User: Which surface of the adenylate cyclase CyaB does this 78-residue minibinder cover?

Target: MAAAISTTTALQAKGMLCDPGSHFDGRYEVERKYRVHSLEPFRSKILSMGAVPFTLGNVETDIFLDQPDGRLALNDQQQVVRLMQPSGRVLWICKGPGSDRCVAMDLDGSEKTLEMLSALGFVGTGRLVKQRDIYFAGDFHITLDRLEGLGCFVEIAVMSDAADSLSYWATRIGEFANGLGLDAAQAEERSYRAMMTGKDGAGDLPQT

Starting binder: SEEEERQERIRQLRKEISNLRRYIRMAEAAKREAEEAGGRNPRSSRRSAGLVAFYANNIAILKELLAERIQELRELLA

The predicted pose of the binder on its target:
């Protein structure tokens, strides 16, 4: 227990600031997202079972950028500049094509990168702000999210090394979620970006 | 019953409190480790400052969660 949390906090702080849906060195992520009315009952259950906190109160501001014609989205790609508080960490994240490709780079700040992207013709296409807490319970990654304008969500995820175990882990995630009081009726299949696109469009890009 | 629910919440709170105390100690140790690493390696100083801020924030939140649970437990035991 102590060794696991120490390893997690030291190494995962860097990796934590990347999008959890990314493919890492042949590993696969299986996850389900559940819409909830409040996070606190789930936090109490998680703490009582001994889930290990990894990050708490991490505020992520995602600035989405594409060309005006949506060229990246048409190619099943996206790019994001993610600002994180309180760490001050800034990431430039490029995803796709496909759901398993993600490349990210730490930046010293966002201003110069946004200027360069603007010079290349990219424009802001949306903005998301979330507060994210992450806990670990054995194989399960438990994420408590509050999304500005979209509500509260619990995500349950497992990293797997084998493609042929994904169905098994999907079942295990469902069982674990049921134990927390989450059921299929609360499942949300859309990404946060998809929810944002249906709610708000381009024009949120910071001007400086 | 109400008494069964009260006893169950007491049991849950005792587990939460025990776990929170342990996690605070772990986070404090991790913070010290990040502080020491920054002093040993100037190239990693900015990274270490970010980790120190990360752990400090975690510790503050954990302590708040702990205080709330201790107060609730006292009220249930009164």
């Amino acid at each position: 227990m102590a060794a696991a949390i120490s390893t997690t906090t030291a190494l995962q702080a860097k990796g934590m600031l990347c999008d959890p849906g990314s493919h890492f060195d042949g590993r696969y992520e299986v996850e389900r997202k559940y819409r909830v009315h409040s996070l606190e009952p789930f936090r109490s259950k998680i703490l009582s079972m001994g889930a290990v906190p990894f990050t708490l109160g991490n505020v992520e501001t995602d600035i989405f950028l594409d060309q005006p014609d949506g060229r990246l989205a048409l190619n099943d790609q996206q790019q994001v500049v993610r600002l994180m508080q309180p760490s001050g960490r800034v990431l430039w994240i490029c995803k796709g094509p496909g759901s398993d490709r993600c490349v990210a780079m730490d930046l010293d700040g966002s201003e110069k990168t946004l200027e360069m992207l603007s010079a290349l013709g990219f424009v802001g296409t949306g903005r998301l702000v979330k507060q994210r807490d992450i806990y670990f319970a054995g194989d399960f990654h438990i994420t408590l999210d509050r999304l500005e304008g979209l509500g509260c969500f619990v995500e349950i995820a497992v990293m797997s090394d084998a493609a042929d175990s994904l169905s098994y882990w999907a079942t295990r995630i469902g069982e674990f979620a049921n134990g927390l009081g989450l059921d299929a009726a609360q499942a949300e299949e859309r990404s946060y970006r998809a929810m944002m696109t249906g709610k708000d469009g381009a024009g949120d890009l910071p001007q400086t | 019953s109400e008494e069964e629910e009260r006893q169950e919440r007491i049991r849950q709170l005792r587990k939460e409190i025990s776990n929170l105390r342990r996690y605070i100690r772990m986070a404090e140790a991790a913070k010290r480790e990040a502080e020491e690493a920054g002093g040993r390696n100037p190239r990693s100083s900015r990274r270490s400052a970010g980790l120190v801020a990360f752990y400090a924030n975690n510790i503050a939140i954990l302590k708040e969660l702990l205080a709330e649970r201790i107060q609730e437990l006292r009220e249930l035991l009164a």

Advisor: It covers a target helix bearing R43, S44, L47 and S48, the turn and strand that follow through L56, and a nearby loop at P86. The binder's first helix lies against the target's helix and turn, while its second follows the strand and reaches back to R43 and S44. All structures here are computed, and every verdict on binding is a prediction from a modeled interface, not a measurement. Each mutant is compared with the reference, the best design so far.

User: What do Y23D and E33M do to the starting binder?

Advisor: Binder Y23 rests on target A51, V52 and P53 and hydrogen-bonds to the G50 and A51 backbone; E33 has no steady partner. The pair is predicted to destabilize the complex strongly. No reliable pose emerges, plausibly because a short, charged aspartate cannot replace the ring.

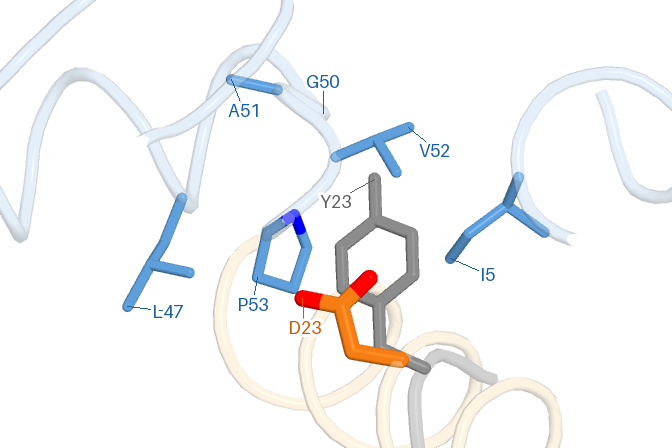
Y23D overlaid on the reference pose near target G50 to P53, with the old side chain gray, the new one orange and target residues blue. These views use one predicted model apiece and draw its polar contacts as dashes; the text counts only contacts that most of the models share.

User: What about E16Q with N58Q?

Advisor: E16 touches target S44, L47 and S48, and N58 hydrogen-bonds to the backbone of target F54 and L56. Marked destabilization is predicted. The binder relocates, leaving Q16 unengaged and Q58 bonded to target S118, F122 and G124. Either the lost charge or the longer amide could be responsible.

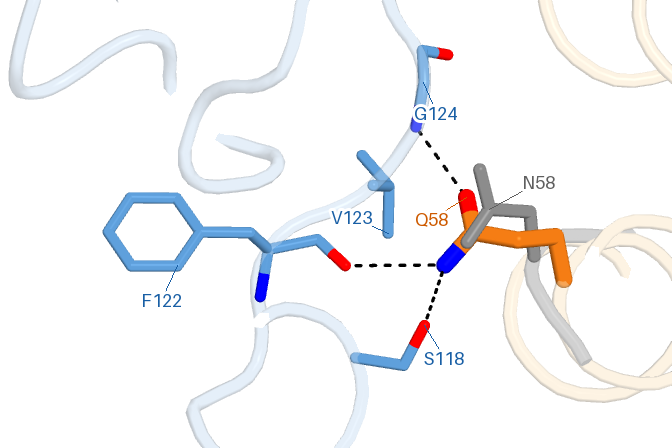
N58Q beside target S118, F122, V123 and G124, with the old binder overlaid on the new pose.

User: And N19I with L20V?

Advisor: Both first-helix residues meet target L47, N19 bonding to its backbone and L20 nestling against it. This mutant is predicted to destabilize the complex greatly. The pose shifts and neither replacement keeps a contact, perhaps because isoleucine's side chain cannot hydrogen-bond and valine has less reach.

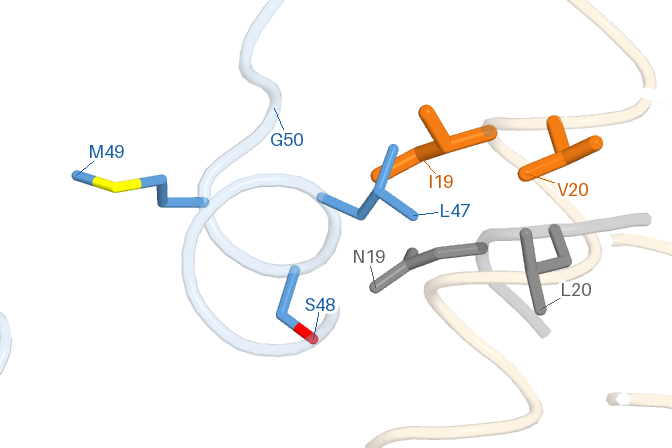
N19I and L20V near target L47, S48, M49 and G50.

User: How do K15F and M26Q fare?

Advisor: K15 lies against target S48, and M26 against target M1 and I5. The predicted complex is far less stable. In a different pose, F15 has no lasting partner and Q26 only grazes target T125 and G126. These contacts do not explain the move.

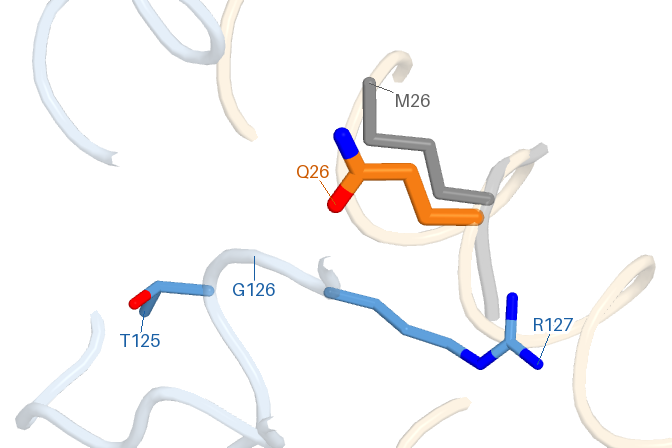
M26Q near target T125, G126 and R127, with the old binder overlaid on the new pose.

User: What happens with A30L and E33I?

Advisor: Neither first-helix position touches the target consistently. Together, the substitutions are predicted to destabilize the complex severely. The binder docks differently, with L30 on target C94 and I33 on target P97 and R101. Added hydrophobic surface may encourage a competing placement.

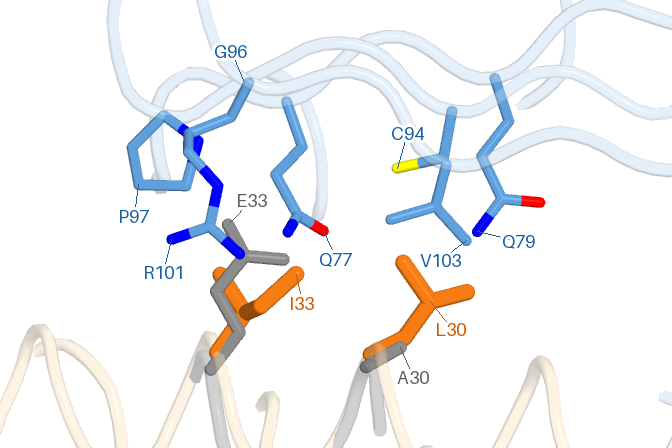
A30L and E33I near target C94, P97 and R101, with the old binder overlaid on the new pose.

User: And L65I with R69F, in the second helix?

Advisor: L65 leans on target R43, while R69 hydrogen-bonds to target S44. A large loss of complex stability is predicted, and the binder cannot be placed with confidence. Phenylalanine cannot supply that hydrogen bond, and isoleucine's branching may fit poorly, but their effects are not separated.

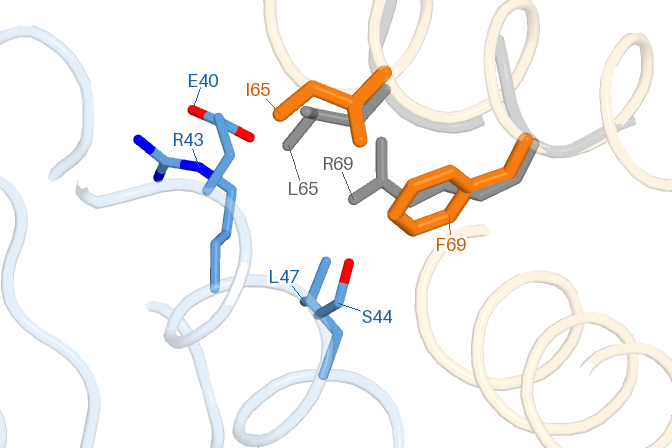
L65I and R69F overlaid on the reference pose near target E40, R43, S44 and L47.

User: What follows from K15A and F54L?

Advisor: K15 touches target S48, and the binder's F54 sits against the target's F54 and T55. The pair is predicted to stabilize the complex and becomes the reference. A15 still meets S48, L54 keeps T55, and binder A53 gains contact with target P86. Smaller side chains may let the helices settle closer, though neither substitution can be credited alone.

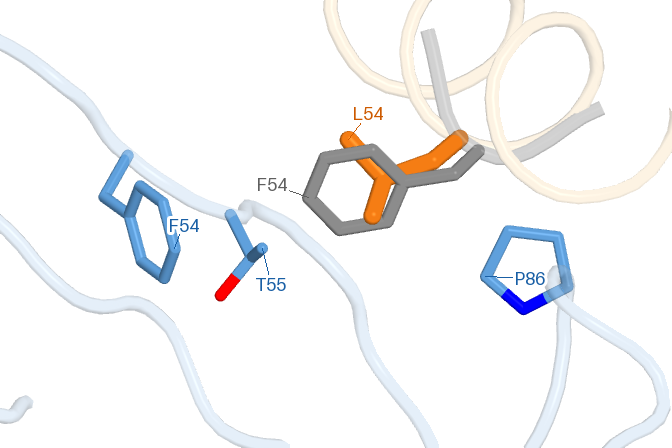
Binder F54L beside target F54, T55 and P86.

User: From there, what about A15Q and I61V?

Advisor: A15 contacts target S48, and I61 contacts target L56. This mutant is predicted to destabilize the complex, though less than the earlier setbacks. Both replacements keep their partners, so the cause is unclear; valine may cover L56 less fully.

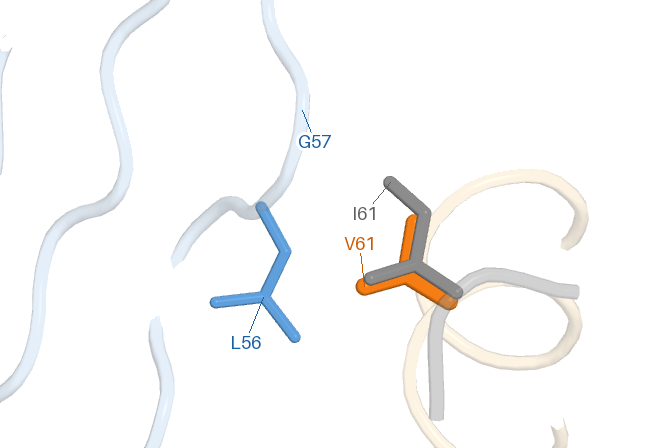
I61V beside target L56 and G57.

User: How about L20F with A53L?

Advisor: L20 sits against target L47, and A53 against target P86. The prediction is strong destabilization. Both larger residues retain those neighbors, but binder A15 loses target S48 and E16 loses L47, suggesting that extra bulk props the first helix away.

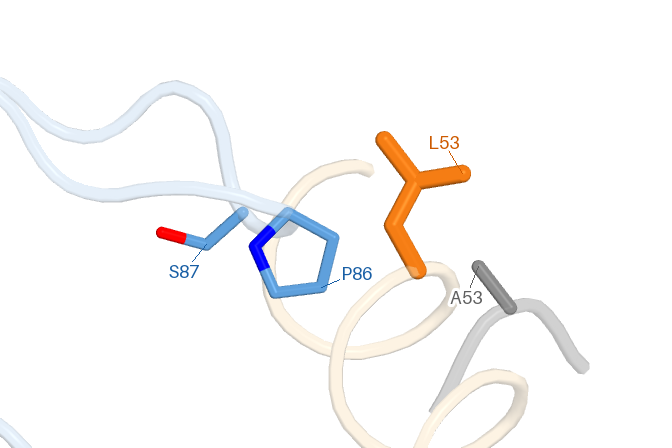
A53L beside target P86 and S87.

User: What do E16L and L62I do?

Advisor: In this reference, E16 hydrogen-bonds to target S44 besides touching L47 and S48, and L62 meets target L56. The substitutions are predicted to destabilize the complex sharply. L16 keeps only L47, I62 stays on L56, and the shifted binder loses its A15 contact and Y23 hydrogen bonds. Removing a polar anchor may let it slide.

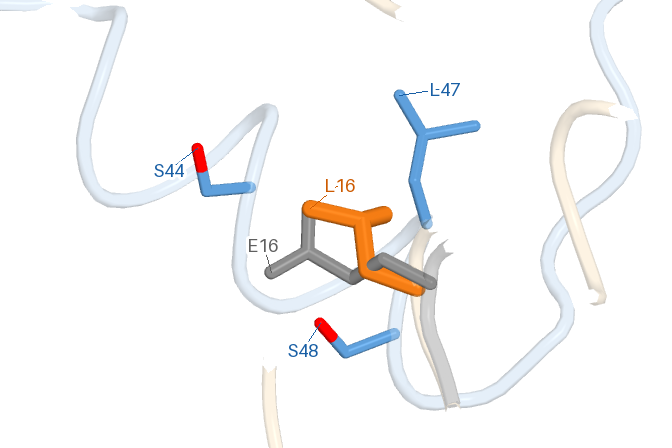
E16L near target S44, L47 and S48, with the old binder overlaid on the new pose.

User: And R9S with L20Y?

Advisor: R9 just brushes target S44, while L20 rests on target L47. Predicted stability of the complex drops steeply. S9 has no steady contact; Y20 keeps L47, but binder A15, E16 and R69 each lose an interaction. As with L20F, a ring may be too large here, although neither was tried alone.

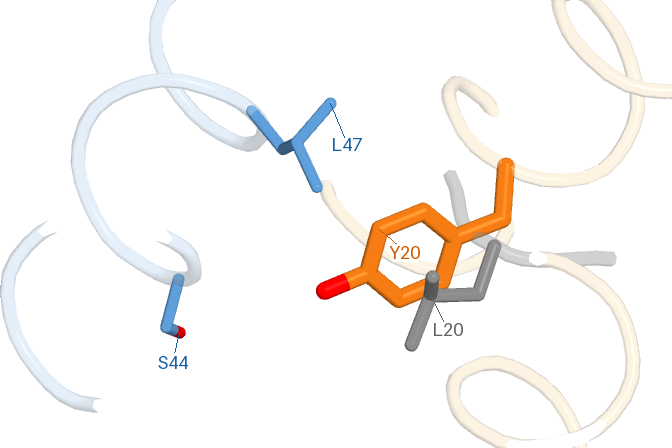
L20Y beside target S44 and L47.

User: What about E16D with I61L?

Advisor: E16 spans target S44, L47 and S48, and I61 adjoins target L56. These substitutions are predicted to destabilize the complex greatly, leaving no dependable pose. Both preserve chemical character, which suggests that length or shape matters.

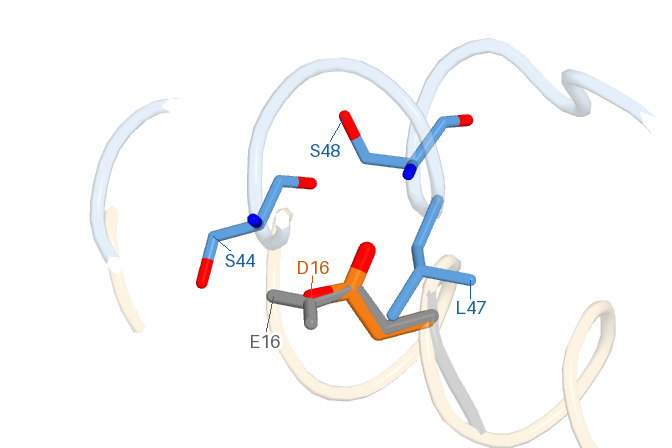
E16D overlaid on the reference pose near target S44, L47 and S48.

User: What if E16D comes with M26Y?

Advisor: E16 has its bond to target S44, while M26 has no regular partner in this reference. Strong destabilization is again predicted. D16 bonds to the target S48 backbone instead, Y26 stays unengaged, and the shift costs binder N19 its bond to target L47. The shorter acid may pull the helix out of register.

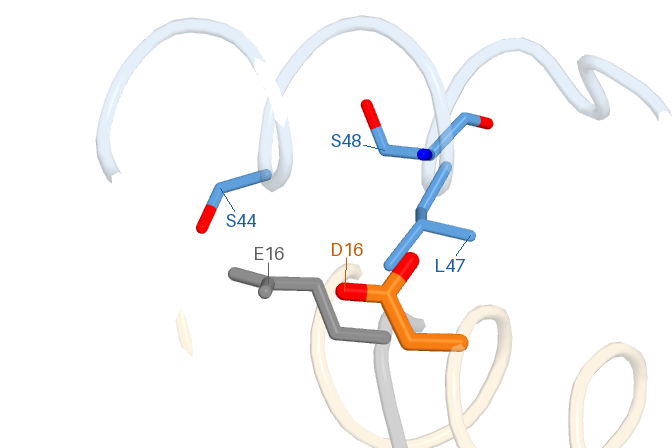
E16D beside target S44, L47 and S48.

User: And E16D with A15L?

Advisor: A15 and E16 both touch target S48, with E16 also reaching S44 and L47. This combination, too, is predicted to destabilize the complex heavily. L15 scarcely reaches S48, and D16 hydrogen-bonds there rather than to S44. Three poor mutants sharing E16D suggest that aspartate is too short, though each carries another change.

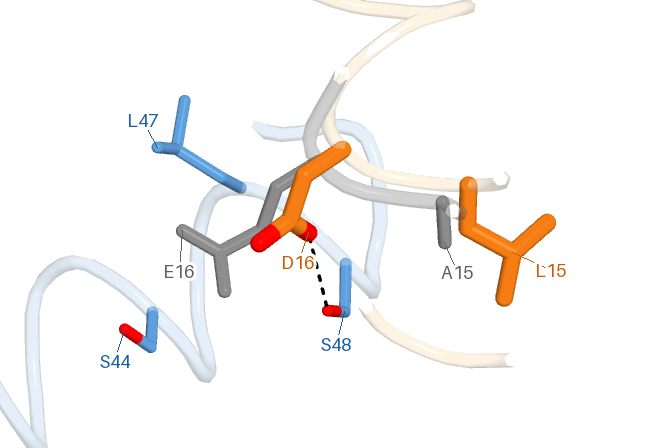
E16D and A15L beside target S44, L47 and S48.

User: How do Y23F and L54T fare?

Advisor: Y23 covers target A51 to P53 and bonds to the G50 and A51 backbone; L54 touches target T55. Predicted to stabilize the complex, this mutant becomes the reference. F23 gives up the hydrogen bonds but contacts target L47 and G50 through P53, while T54 only skims target T55, P86 and S87. The ring seems to matter more than its hydroxyl, though the gain could come from either substitution.

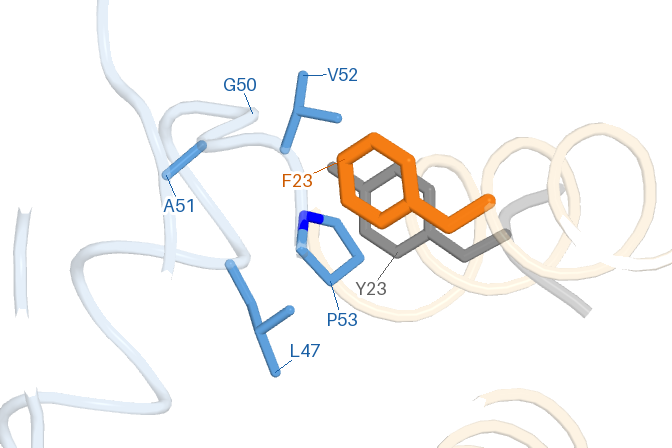
Y23F beside target L47, G50, A51, V52 and P53.

User: On that reference, what do Q12W and L62I do?

Advisor: Q12 touches target S44, and L62 lies against target P53 and L56. The complex is predicted to be much less stable. W12 reaches S44 and S48 and I62 keeps its partners, but the pose shifts: binder A15 loses S48 and E16 loses both serines. Tryptophan may crowd them out, and a salt bridge gained between binder R46 and target D108 does not compensate. L62I could also contribute, since both mutants carrying it shift.

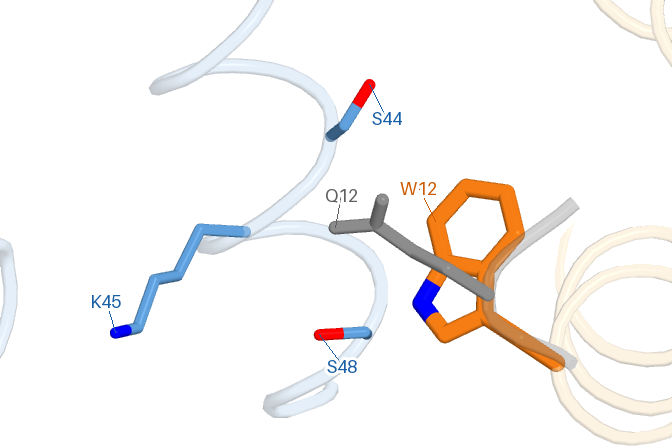
Q12W beside target S44, K45 and S48.

User: What about N57L with N58Y?

Advisor: N57 bonds to the backbone of target L56 and touches P86; N58 bonds to the backbone of target F54 and L56. Replacing both is predicted to destabilize the complex severely. In a different pose, L57 meets target L56, while Y58 touches target L47 and P53 and bonds to the A51 backbone. The small amides probably help align the binder along the strand.

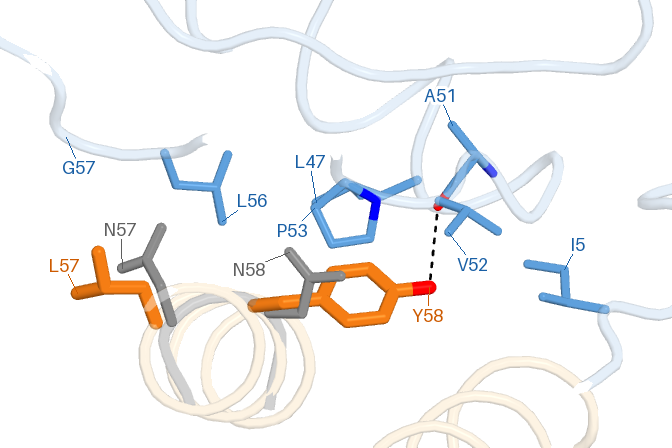
N57L and N58Y near target L47, A51, P53 and L56, with the old binder overlaid on the new pose.

User: And E16Q with N57S?

Advisor: E16 hydrogen-bonds to target S44, and N57 to the backbone of target L56. Pronounced destabilization is predicted, with no trustworthy pose to inspect. Serine may fall short of the backbone, and neutral glutamine may be a weaker partner for S44.

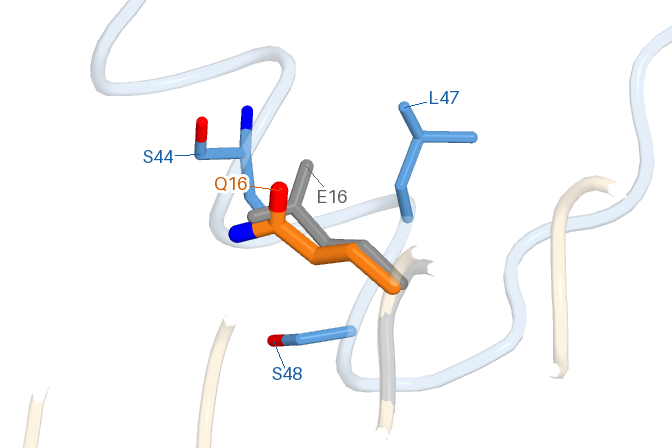
E16Q overlaid on the reference pose near target S44, L47 and S48.

User: Which design is best overall?

Advisor: The one carrying K15A, Y23F and F54T, the last reached by way of leucine. Together they are predicted to stabilize the complex greatly relative to the start, and the interface is modeled with confidence.

Final binder: SEEEERQERIRQLRAEISNLRRFIRMAEAAKREAEEAGGRNPRSSRRSAGLVATYANNIAILKELLAERIQELRELLA

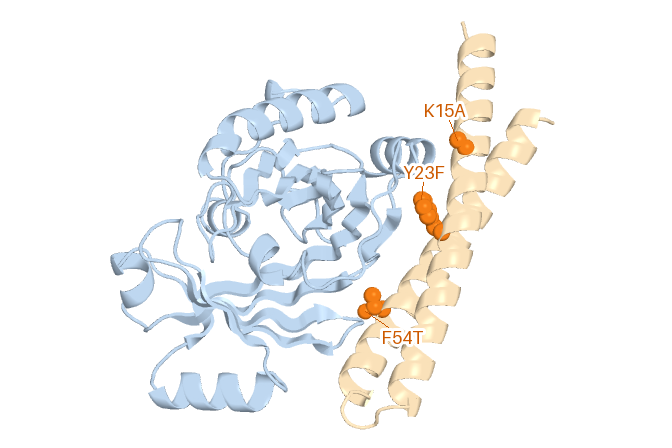
The whole final complex, with the target pale blue, the binder pale orange and the side chains changed by K15A, Y23F and F54T as orange spheres.

User: What does this target want from a binder?

Advisor: The substitutions come in pairs, so preferences at single positions are inferences. On the binder's first helix, the predictions favor glutamate at 16 to reach target S44, asparagine at 19 for the backbone of target L47 and S48, leucine at 20 against L47, and an aromatic ring at 23 over target G50 to P53.

On the second helix, they favor asparagines at 57 and 58 for the target's backbone around F54 and L56, with hydrophobic I61 and L62 around target L56. Binder L65 and R69 complete the interface at target R43 and S44. Small side chains suit binder positions 15, 53 and 54.

The predictions argue against shortening or neutralizing binder E16, replacing the backbone-binding asparagines, putting an acid at 23, adding bulk at 12, 15, 20 or 53, and creating a hydrophobic patch at 30 and 33. Even swaps among leucine, isoleucine and valine deserve caution, since this surface appears to select for shape as well as chemistry.